Biochemist: The target is ketohydroxyglutarate aldolase from Pseudonocardia: MSTTGRLLVSVADGHVADDVARACAAAGLQVEKVLTGVGVVVGTCDDPDALRGVTGVAAVEPDREVHLDRDQPGPA

The starting antibody Fv, numbered sequentially along each chain, is: VH: QVQLVQSGAEVKKPGASVKVSCKAFGYTFTVGVIHWVRQAPGQGLEWVGWISPLSGRTNYAQKFQGRVTMTRDTSISTAYMELSRLRSDDTAVYYCARLHLTENSVDIWGQGTMVTVSS VL: DIQMTQSPSSVSASVGDRVTIACRASESVEDELNWYQQRPGKAPQLLIYAASSLQSGVPSRFSGSGSGTDFTLTINSLQPEDFATYYCQQLRYPPHTFGGGTKLEIK

Predicted starting complex, target first:
């Protein structure tokens, strides 16, 4: 089954992951985990596009651990 | 099944470069981080760096800064590690391994690629 | 850089024994500590992640404990396939350093 609504937020170089997580929380992210070692914030958010505007966010992608023929190109 | 499959063994001369590939199967390549780890013969494990397939961001151990470049091609679910200006103490097995982001676990390892640097 | 000190560097034990391997970080890594098993000529395999979570498919005789700086891998009732080298690795801060390894040998 898919992990509905879970997002992976990549922290940009030169930014502190905990600071970016707090800023994302202010923008609506419900933070589940901060992975400082790889600069990723894991959480859920109703409006992922709002997160893309947060200072220090390099990328936002769904956490899609679904085993279909999933190496095919998909919409991003 | 989830797996990482690496390119074959390489023999190189000092001063050359090597590029090792790591192809992912059975999971969404962009949602994990790929770590690169090496092991010289009879020695322990040494972290080289990681690449995020999603963003392309990298982090390298200081001893490899300036000599290592990690890249990826998301269209073929493949990560690469290139090491330049090779020397004999770069002789090692090079592993790629997936970090499962939500568990924070390095759970899937490639089979390893032996790189031998000799005159 | 976080130094990972693993002890002992080697241990001799018999099938059925209980073995404890220690890993100490030079500063807190919270629970971001993995344990791996490596058999000769093979890639490492994850045993424990997040200090104490057992990886799927790993026998329950393996367990991990600790947090912060002091961590322990315990193997209860050793089996012949458990004779291998064991490594810890911290995931909290790059460089994501490994311990020096513990070679577990049959007595």
């Amino acid at each position: 089954m898919s992990t509905t609504g879970r997002l992976l937020v990549s922290v940009a170089d030169g930014h502190v992951a905990d600071d970016v997580a707090r800023a994302c929380a202010a923008a609506g992210l419900q933070v589940e985990k901060v992975l400082t070692g790889v600069g990723v914030v894991v959480g859920t958010c109703d409006d992922p596009d709002a997160l893309r505007g947060v200072t220090g966010v390099a990328a936002v992608e769904p956490d899609r651990e679904v085993h279909l023929d999933r190496d095919q190109p998909g919409p991003a | 099944q989830v797996q990482l499959v690496q390119s074959g063994a390489e023999v190189k001369k000092p001063g050359a470069s090597v590029k090792v590939s790591c192809k992912a199967f059975g999971y969404t390549f962009t949602v994990g981080v790929i770590h690169w780890v090496r092991q010289a013969p009879g020695q322990g494990l040494e972290w080289v760096g990681w690449i995020s397939p999603l963003s392309g961001r990298t982090n390298y151990a200081q001893k490899f800064q300036g000599r290592v470049t990690m890249t990826r091609d998301t269209s073929i679910s493949t990560a690469y590690m290139e090491l330049s200006r090779l020397r004999s103490d770069d002789t090692a097995v090079y592993y790629c391994a997936r970090l499962h982001l939500t568990e924070n676990s390095v759970d899937i390892w490639g089979q390893g690629t032996m790189v031998t640097v000799s005159s | 850089d976080i130094q990972m000190t693993q002890s002992p560097s080697s241990v001799s034990a018999s099938v059925g024994d209980r073995v404890t391997i220690a890993c100490r970080a030079s500063e807190s890594v919270e629970d971001e500590l993995n344990w791996y098993q490596q058999r000769p000529g093979k890639a490492p395999q994850l045993l424990i992640y997040a200090a104490s979570s057992l990886q799927s498919g790993v026998p329950s005789r393996f367990s991990g404990s600790g947090s912060g700086t002091d961590f322990t891998l315990t193997i209860n009732s050793l089996q012949p396939e458990d004779f291998a080298t064991y490594y810890c690795q911290q995931l909290r801060y790059p460089p994501h350093t490994f311990g020096g390894g513990t070679k577990l040998e049959i007595k």

All structures and binding effects here are computed predictions, not measurements.

Is the mutant combining heavy-chain S55D, R57T, L99K and L101Y predicted to lose affinity?

Structural biologist: Yes, predicted affinity falls, and the starting design remains the running best. Originally, heavy-chain Ser55 grazes target Ser10 and Ala59, Arg57 forms a salt bridge with target Asp13, and Leu99 and Leu101 cover the target's hydrophobic Leu8, Leu35, Val38 and Val40. The mutant cannot be placed reliably. Losing the salt bridge or burying a lysine could hurt, but neither is isolated.

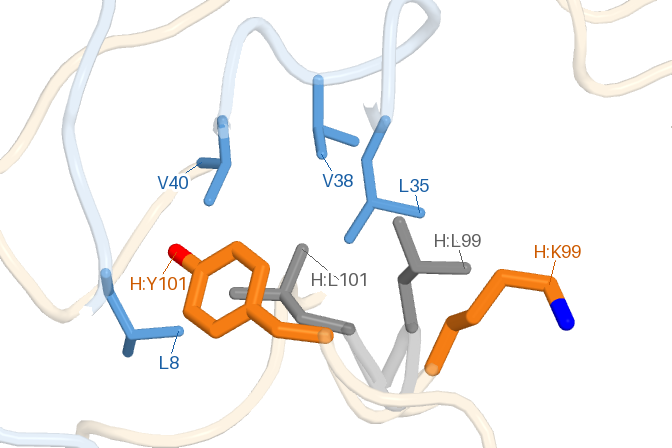
Heavy-chain L101Y and L99K, with old side chains gray, new ones orange, and target Leu8, Leu35, Val38 and Val40 blue. Only one of the repeated predictions is pictured each time, with dashes for its possible hydrogen bonds; only those that persist from model to model count as bonds in the text.

Biochemist: Is heavy-chain S52N predicted to make a better binder?

Structural biologist: Yes, it is predicted better and becomes the running best. Serine only brushes target Ser10, whereas asparagine hydrogen-bonds to it, probably thanks to its longer reach.

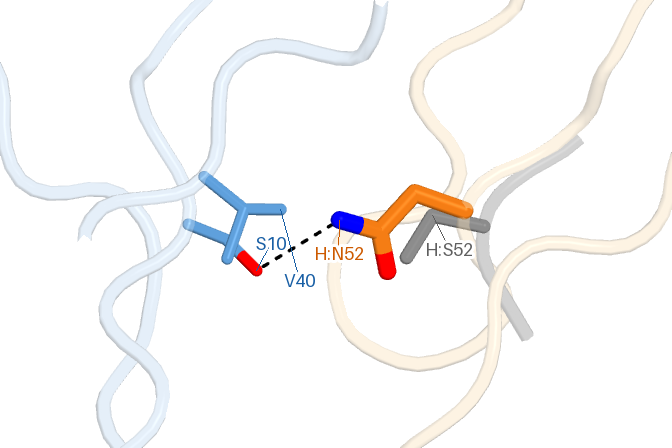
Heavy-chain S52N beside target Ser10 and Val40.

Biochemist: Does heavy-chain N104W outperform the running best?

Structural biologist: No, it is predicted to underperform badly. Asparagine rests against target Leu35, while tryptophan yields no trustworthy bound structure. Its ring system may be too bulky here.

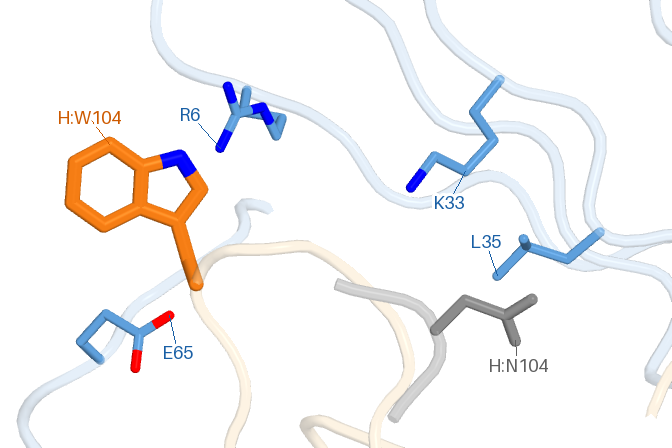
Heavy-chain N104W overlaid on the earlier pose, near target Arg6, Lys33, Leu35 and Glu65.

Biochemist: Is heavy-chain V31T expected to enhance or reduce affinity?

Structural biologist: It is expected to enhance it, and carries forward. Valine lies against target Leu8 and Glu61, and threonine keeps the Leu8 contact. A hydroxyl may suit the acidic neighbourhood better than a methyl, though no new hydrogen bond appears.

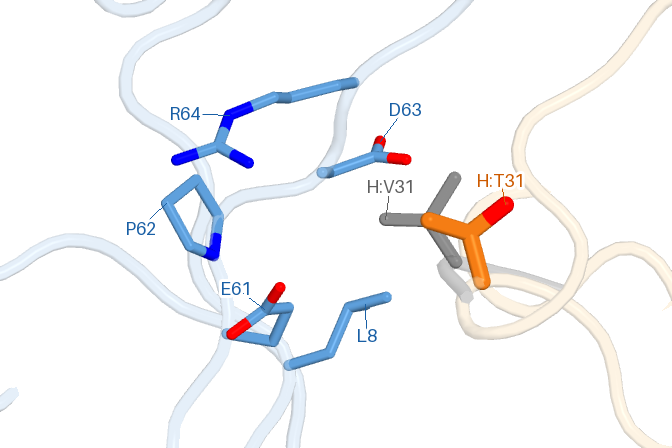
Heavy-chain V31T with target Leu8 and Glu61 through Arg64.

Biochemist: Gain, loss or no change from heavy-chain W50Y, R57L and N104L with light-chain Y93P?

Structural biologist: A large predicted loss. Beforehand, heavy-chain Trp50 and Arg57 hydrogen-bond to the target backbone at Gly37 and Val11, heavy-chain Asn104 meets target Leu35, and light-chain Tyr93 meets target Thr36. Leucine cannot replace the arginine's polar bonds, but the mutant has no dependable pose and the blame cannot be divided.

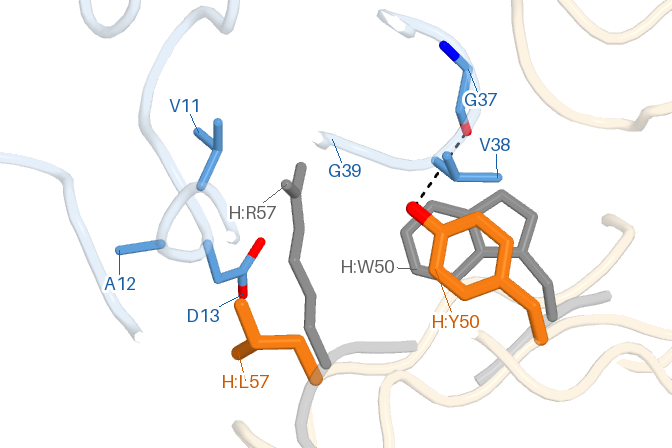
Heavy-chain R57L and W50Y with target Val11 through Asp13 and Gly37 through Gly39.

Biochemist: What is the expected outcome of light-chain H96S?

Structural biologist: Binding is expected to stay about the same, so histidine is kept. It touches target Gly37 and hydrogen-bonds to its backbone, while serine makes no lasting contact. That bond appears dispensable.

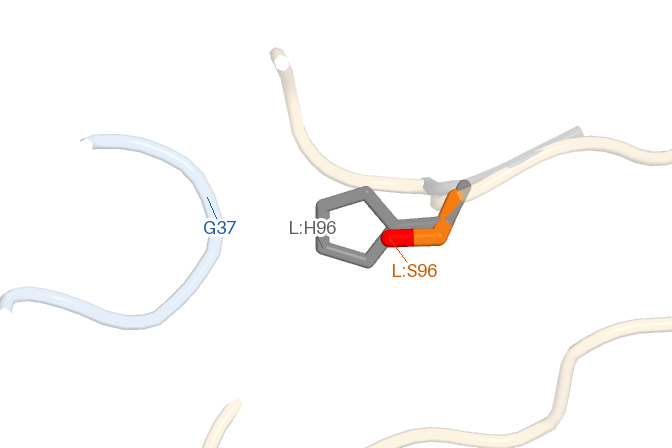
Light-chain H96S beside target Gly37.

Biochemist: Does heavy-chain S55T lose predicted affinity?

Structural biologist: No, predicted affinity rises sharply, giving a new running best. Serine skims target Ser10 and Ala58, and threonine also grazes Ala59. The added methyl may improve the fit or steady the loop, but such light contacts hardly explain the size of the gain.

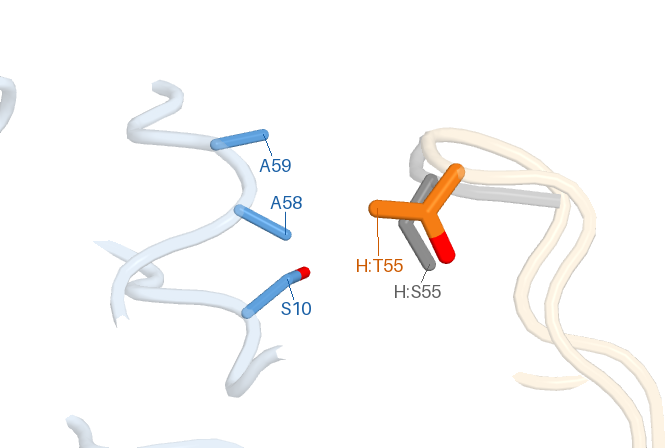
Heavy-chain S55T near target Ser10, Ala58 and Ala59.

Biochemist: Is the light-chain L91F mutant predicted to be the better binder?

Structural biologist: No, it is predicted far worse. Either residue scarcely reaches target Gly37, and heavy-chain Thr102 even gains a hydrogen bond to target Asp63. The contacts leave this unexplained, although the ring might crowd the antibody's own loops.

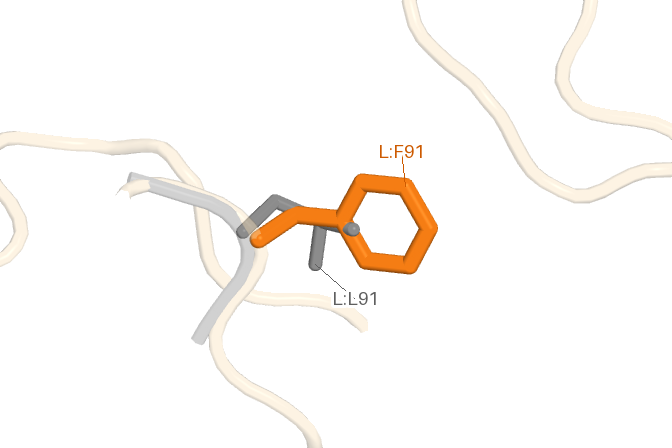
Light-chain L91F, with no target residue close enough to draw.

Biochemist: Does light-chain R92Q outperform the running best?

Structural biologist: No, its computed binding is much poorer. The backbone hydrogen bond to target Gly37 survives, and heavy-chain Thr28 and Thr102 gain bonds to target Arg64 and Asp63. Heavy-chain Trp50 loses its packing against Gly37, but these small shifts offer no clear explanation.

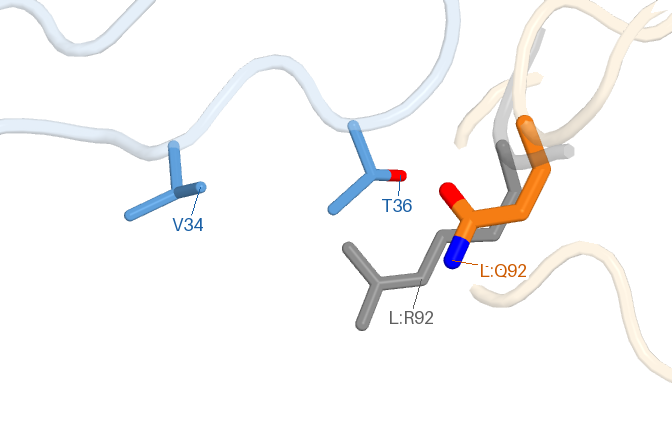
Light-chain R92Q near target Val34 and Thr36.

Biochemist: Should we expect heavy-chain G26R to enhance or reduce affinity?

Structural biologist: Neither is expected, so the running best stands. Glycine lightly touches target Val66 and Gly74, while arginine hydrogen-bonds through its backbone to target Gln72. Contact with this target loop seems to add little.

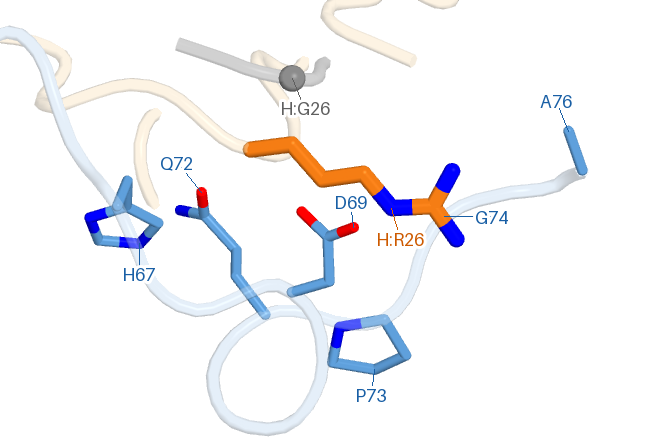
Heavy-chain G26R near target His67, Gln72 and Gly74.

Biochemist: Gain, loss or no change from heavy-chain T30L, E103Y and N104W with light-chain H96Y?

Structural biologist: A large predicted loss, with no reliable placement. In the running best, heavy-chain Thr30 hydrogen-bonds to target Glu61, heavy-chain Glu103 and Asn104 lie by target Lys33 and Leu35, and light-chain His96 bonds to target Gly37. N104W is damaging alone and may suffice, leaving the other mutations unjudged.

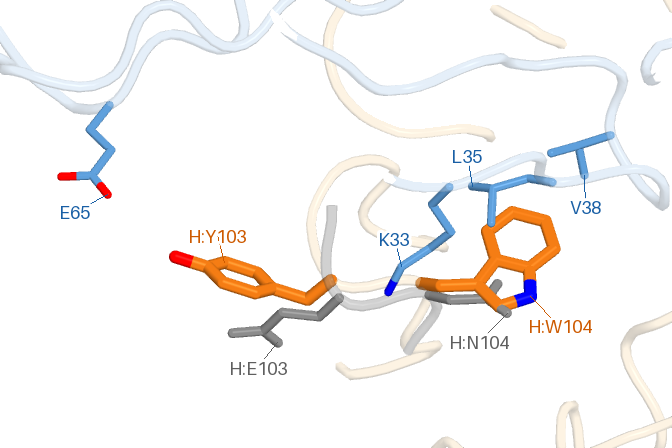
Heavy-chain N104W and E103Y overlaid on the earlier pose, with target Lys33, Leu35, Val38 and Glu65.

Biochemist: What outcome is expected from heavy-chain T30Y?

Structural biologist: Predicted binding is about unchanged, so threonine stays. Tyrosine trades the hydrogen bond to target Glu61 for packing against target Leu8 and Glu61 and a bond to the Pro62 backbone. Heavy-chain Thr28 also bonds to target Arg64's backbone. The exchange apparently evens out.

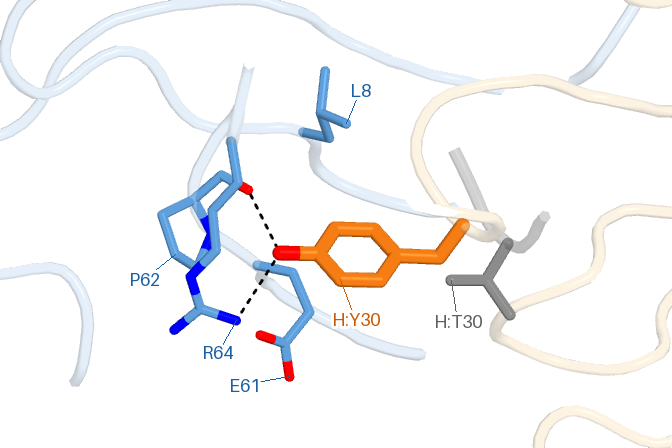
Heavy-chain T30Y with target Leu8, Glu61, Pro62 and Arg64.

Biochemist: Does heavy-chain N52Y lose modelled affinity?

Structural biologist: Yes, the modelled loss is large. Tyrosine gives up the hydrogen bond to target Ser10 and leans on target Val40, while heavy-chain Arg57 gains a bond to target Val38's backbone. Together with the serine result, this suggests a site suited to a compact polar group of sufficient reach.

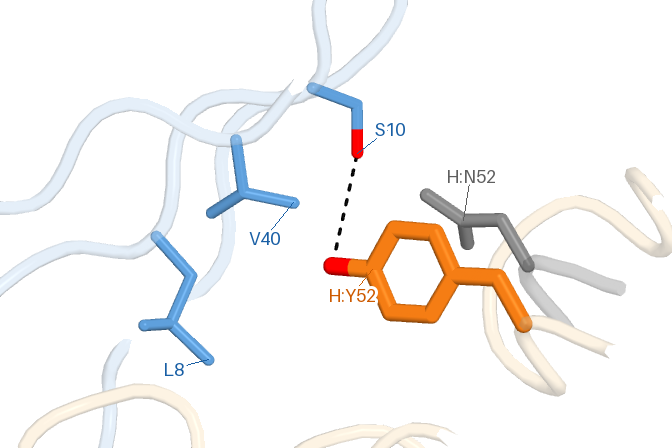
Heavy-chain N52Y with target Leu8, Ser10 and Val40.

Biochemist: Is heavy-chain N104F predicted to bind better?

Structural biologist: No, it is predicted far worse, and the pose shifts. Phenylalanine leaves target Leu35 for Thr3, Arg6 and Glu65, with a backbone bond to Val66. Despite new packing elsewhere, heavy-chain Thr31, Leu99 and Leu101 lose target Leu8, Val38 and Val40, respectively. An aromatic ring here seems incompatible with seating the hydrophobic patch.

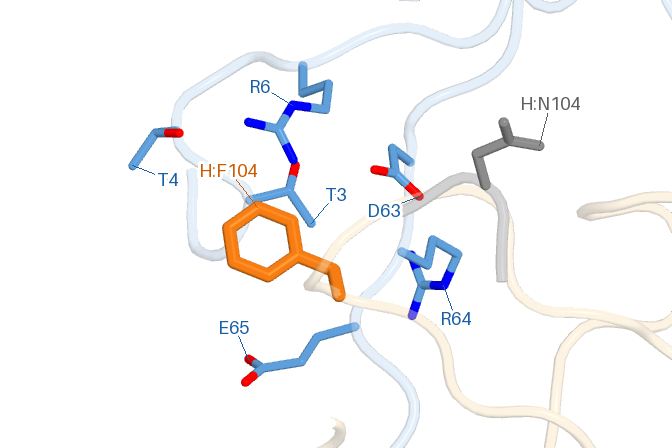
Heavy-chain N104F, with the old binder overlaid on the new pose, near target Thr3, Arg6 and Glu65.

Biochemist: Does combining heavy-chain G26R, L101Y, T102V and E103N outperform the running best?

Structural biologist: Yes, it is predicted to outperform it, and all are kept. Heavy-chain Arg26 now rests on target His67. Heavy-chain Tyr101 covers target Leu8, Leu35 and Val40, as leucine does. Heavy-chain Val102 keeps target Arg6 and the backbone bond to Lys33 but loses Asp63, and heavy-chain Asn103 still only grazes target Lys33. Heavy-chain Trp50 loses its packing on target Gly37, so that loss alone probably does not explain light-chain R92Q. Broader hydrophobic coverage may help, but no single mutation can be credited.

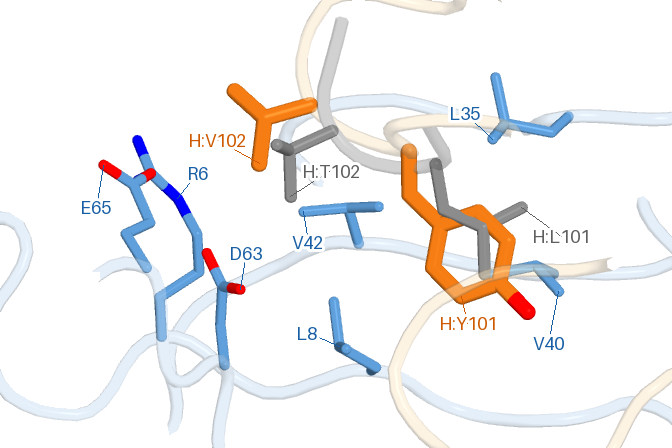
Heavy-chain L101Y and T102V with target Arg6, Leu8, Leu35, Val40 and Asp63.

Biochemist: Which design is best overall?

Structural biologist: That mutant, predicted to bind far better than the start, with a confidently modelled interface. It carries heavy-chain G26R, V31T, S52N, S55T, L101Y, T102V and E103N: VH: QVQLVQSGAEVKKPGASVKVSCKAFRYTFTTGVIHWVRQAPGQGLEWVGWINPLTGRTNYAQKFQGRVTMTRDTSISTAYMELSRLRSDDTAVYYCARLHYVNNSVDIWGQGTMVTVSS VL: DIQMTQSPSSVSASVGDRVTIACRASESVEDELNWYQQRPGKAPQLLIYAASSLQSGVPSRFSGSGSGTDFTLTINSLQPEDFATYYCQQLRYPPHTFGGGTKLEIK

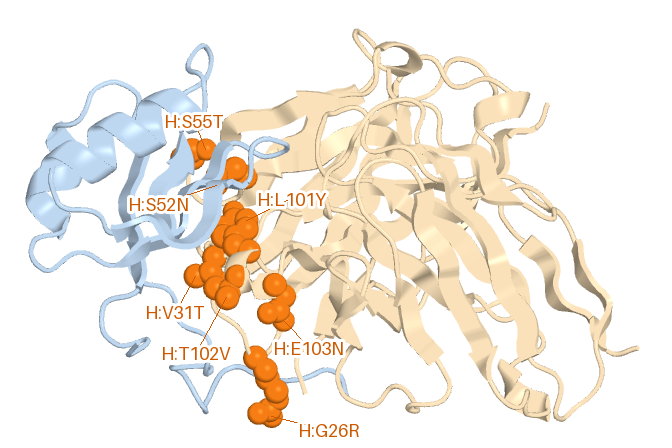
The final complex, with the target pale blue, the binder pale orange, and side chains differing from the start as orange spheres.

Biochemist: What does this target want from a binder?

Structural biologist: The predictions favor hydrophobic cover for target Leu8, Leu35, Val38 and Val40, supplied by heavy-chain Val33, Trp50, Leu99 and Tyr101. Polar anchors surround it: heavy-chain Asn52 to target Ser10, heavy-chain Arg57 to target Val11 and Asp13, and heavy-chain Trp50 and the light-chain Arg92 backbone to target Gly37.

The clearest predicted gains come from modest heavy-chain mutations: asparagine at 52 and threonine at 31 and 55. Heavy-chain 26 and 30 and light-chain 96 tolerate the single mutations tried. The predictions favor keeping light-chain Leu91 and Arg92 and avoiding aromatic bulk at heavy-chain 52 and 104, even where it offers new contacts.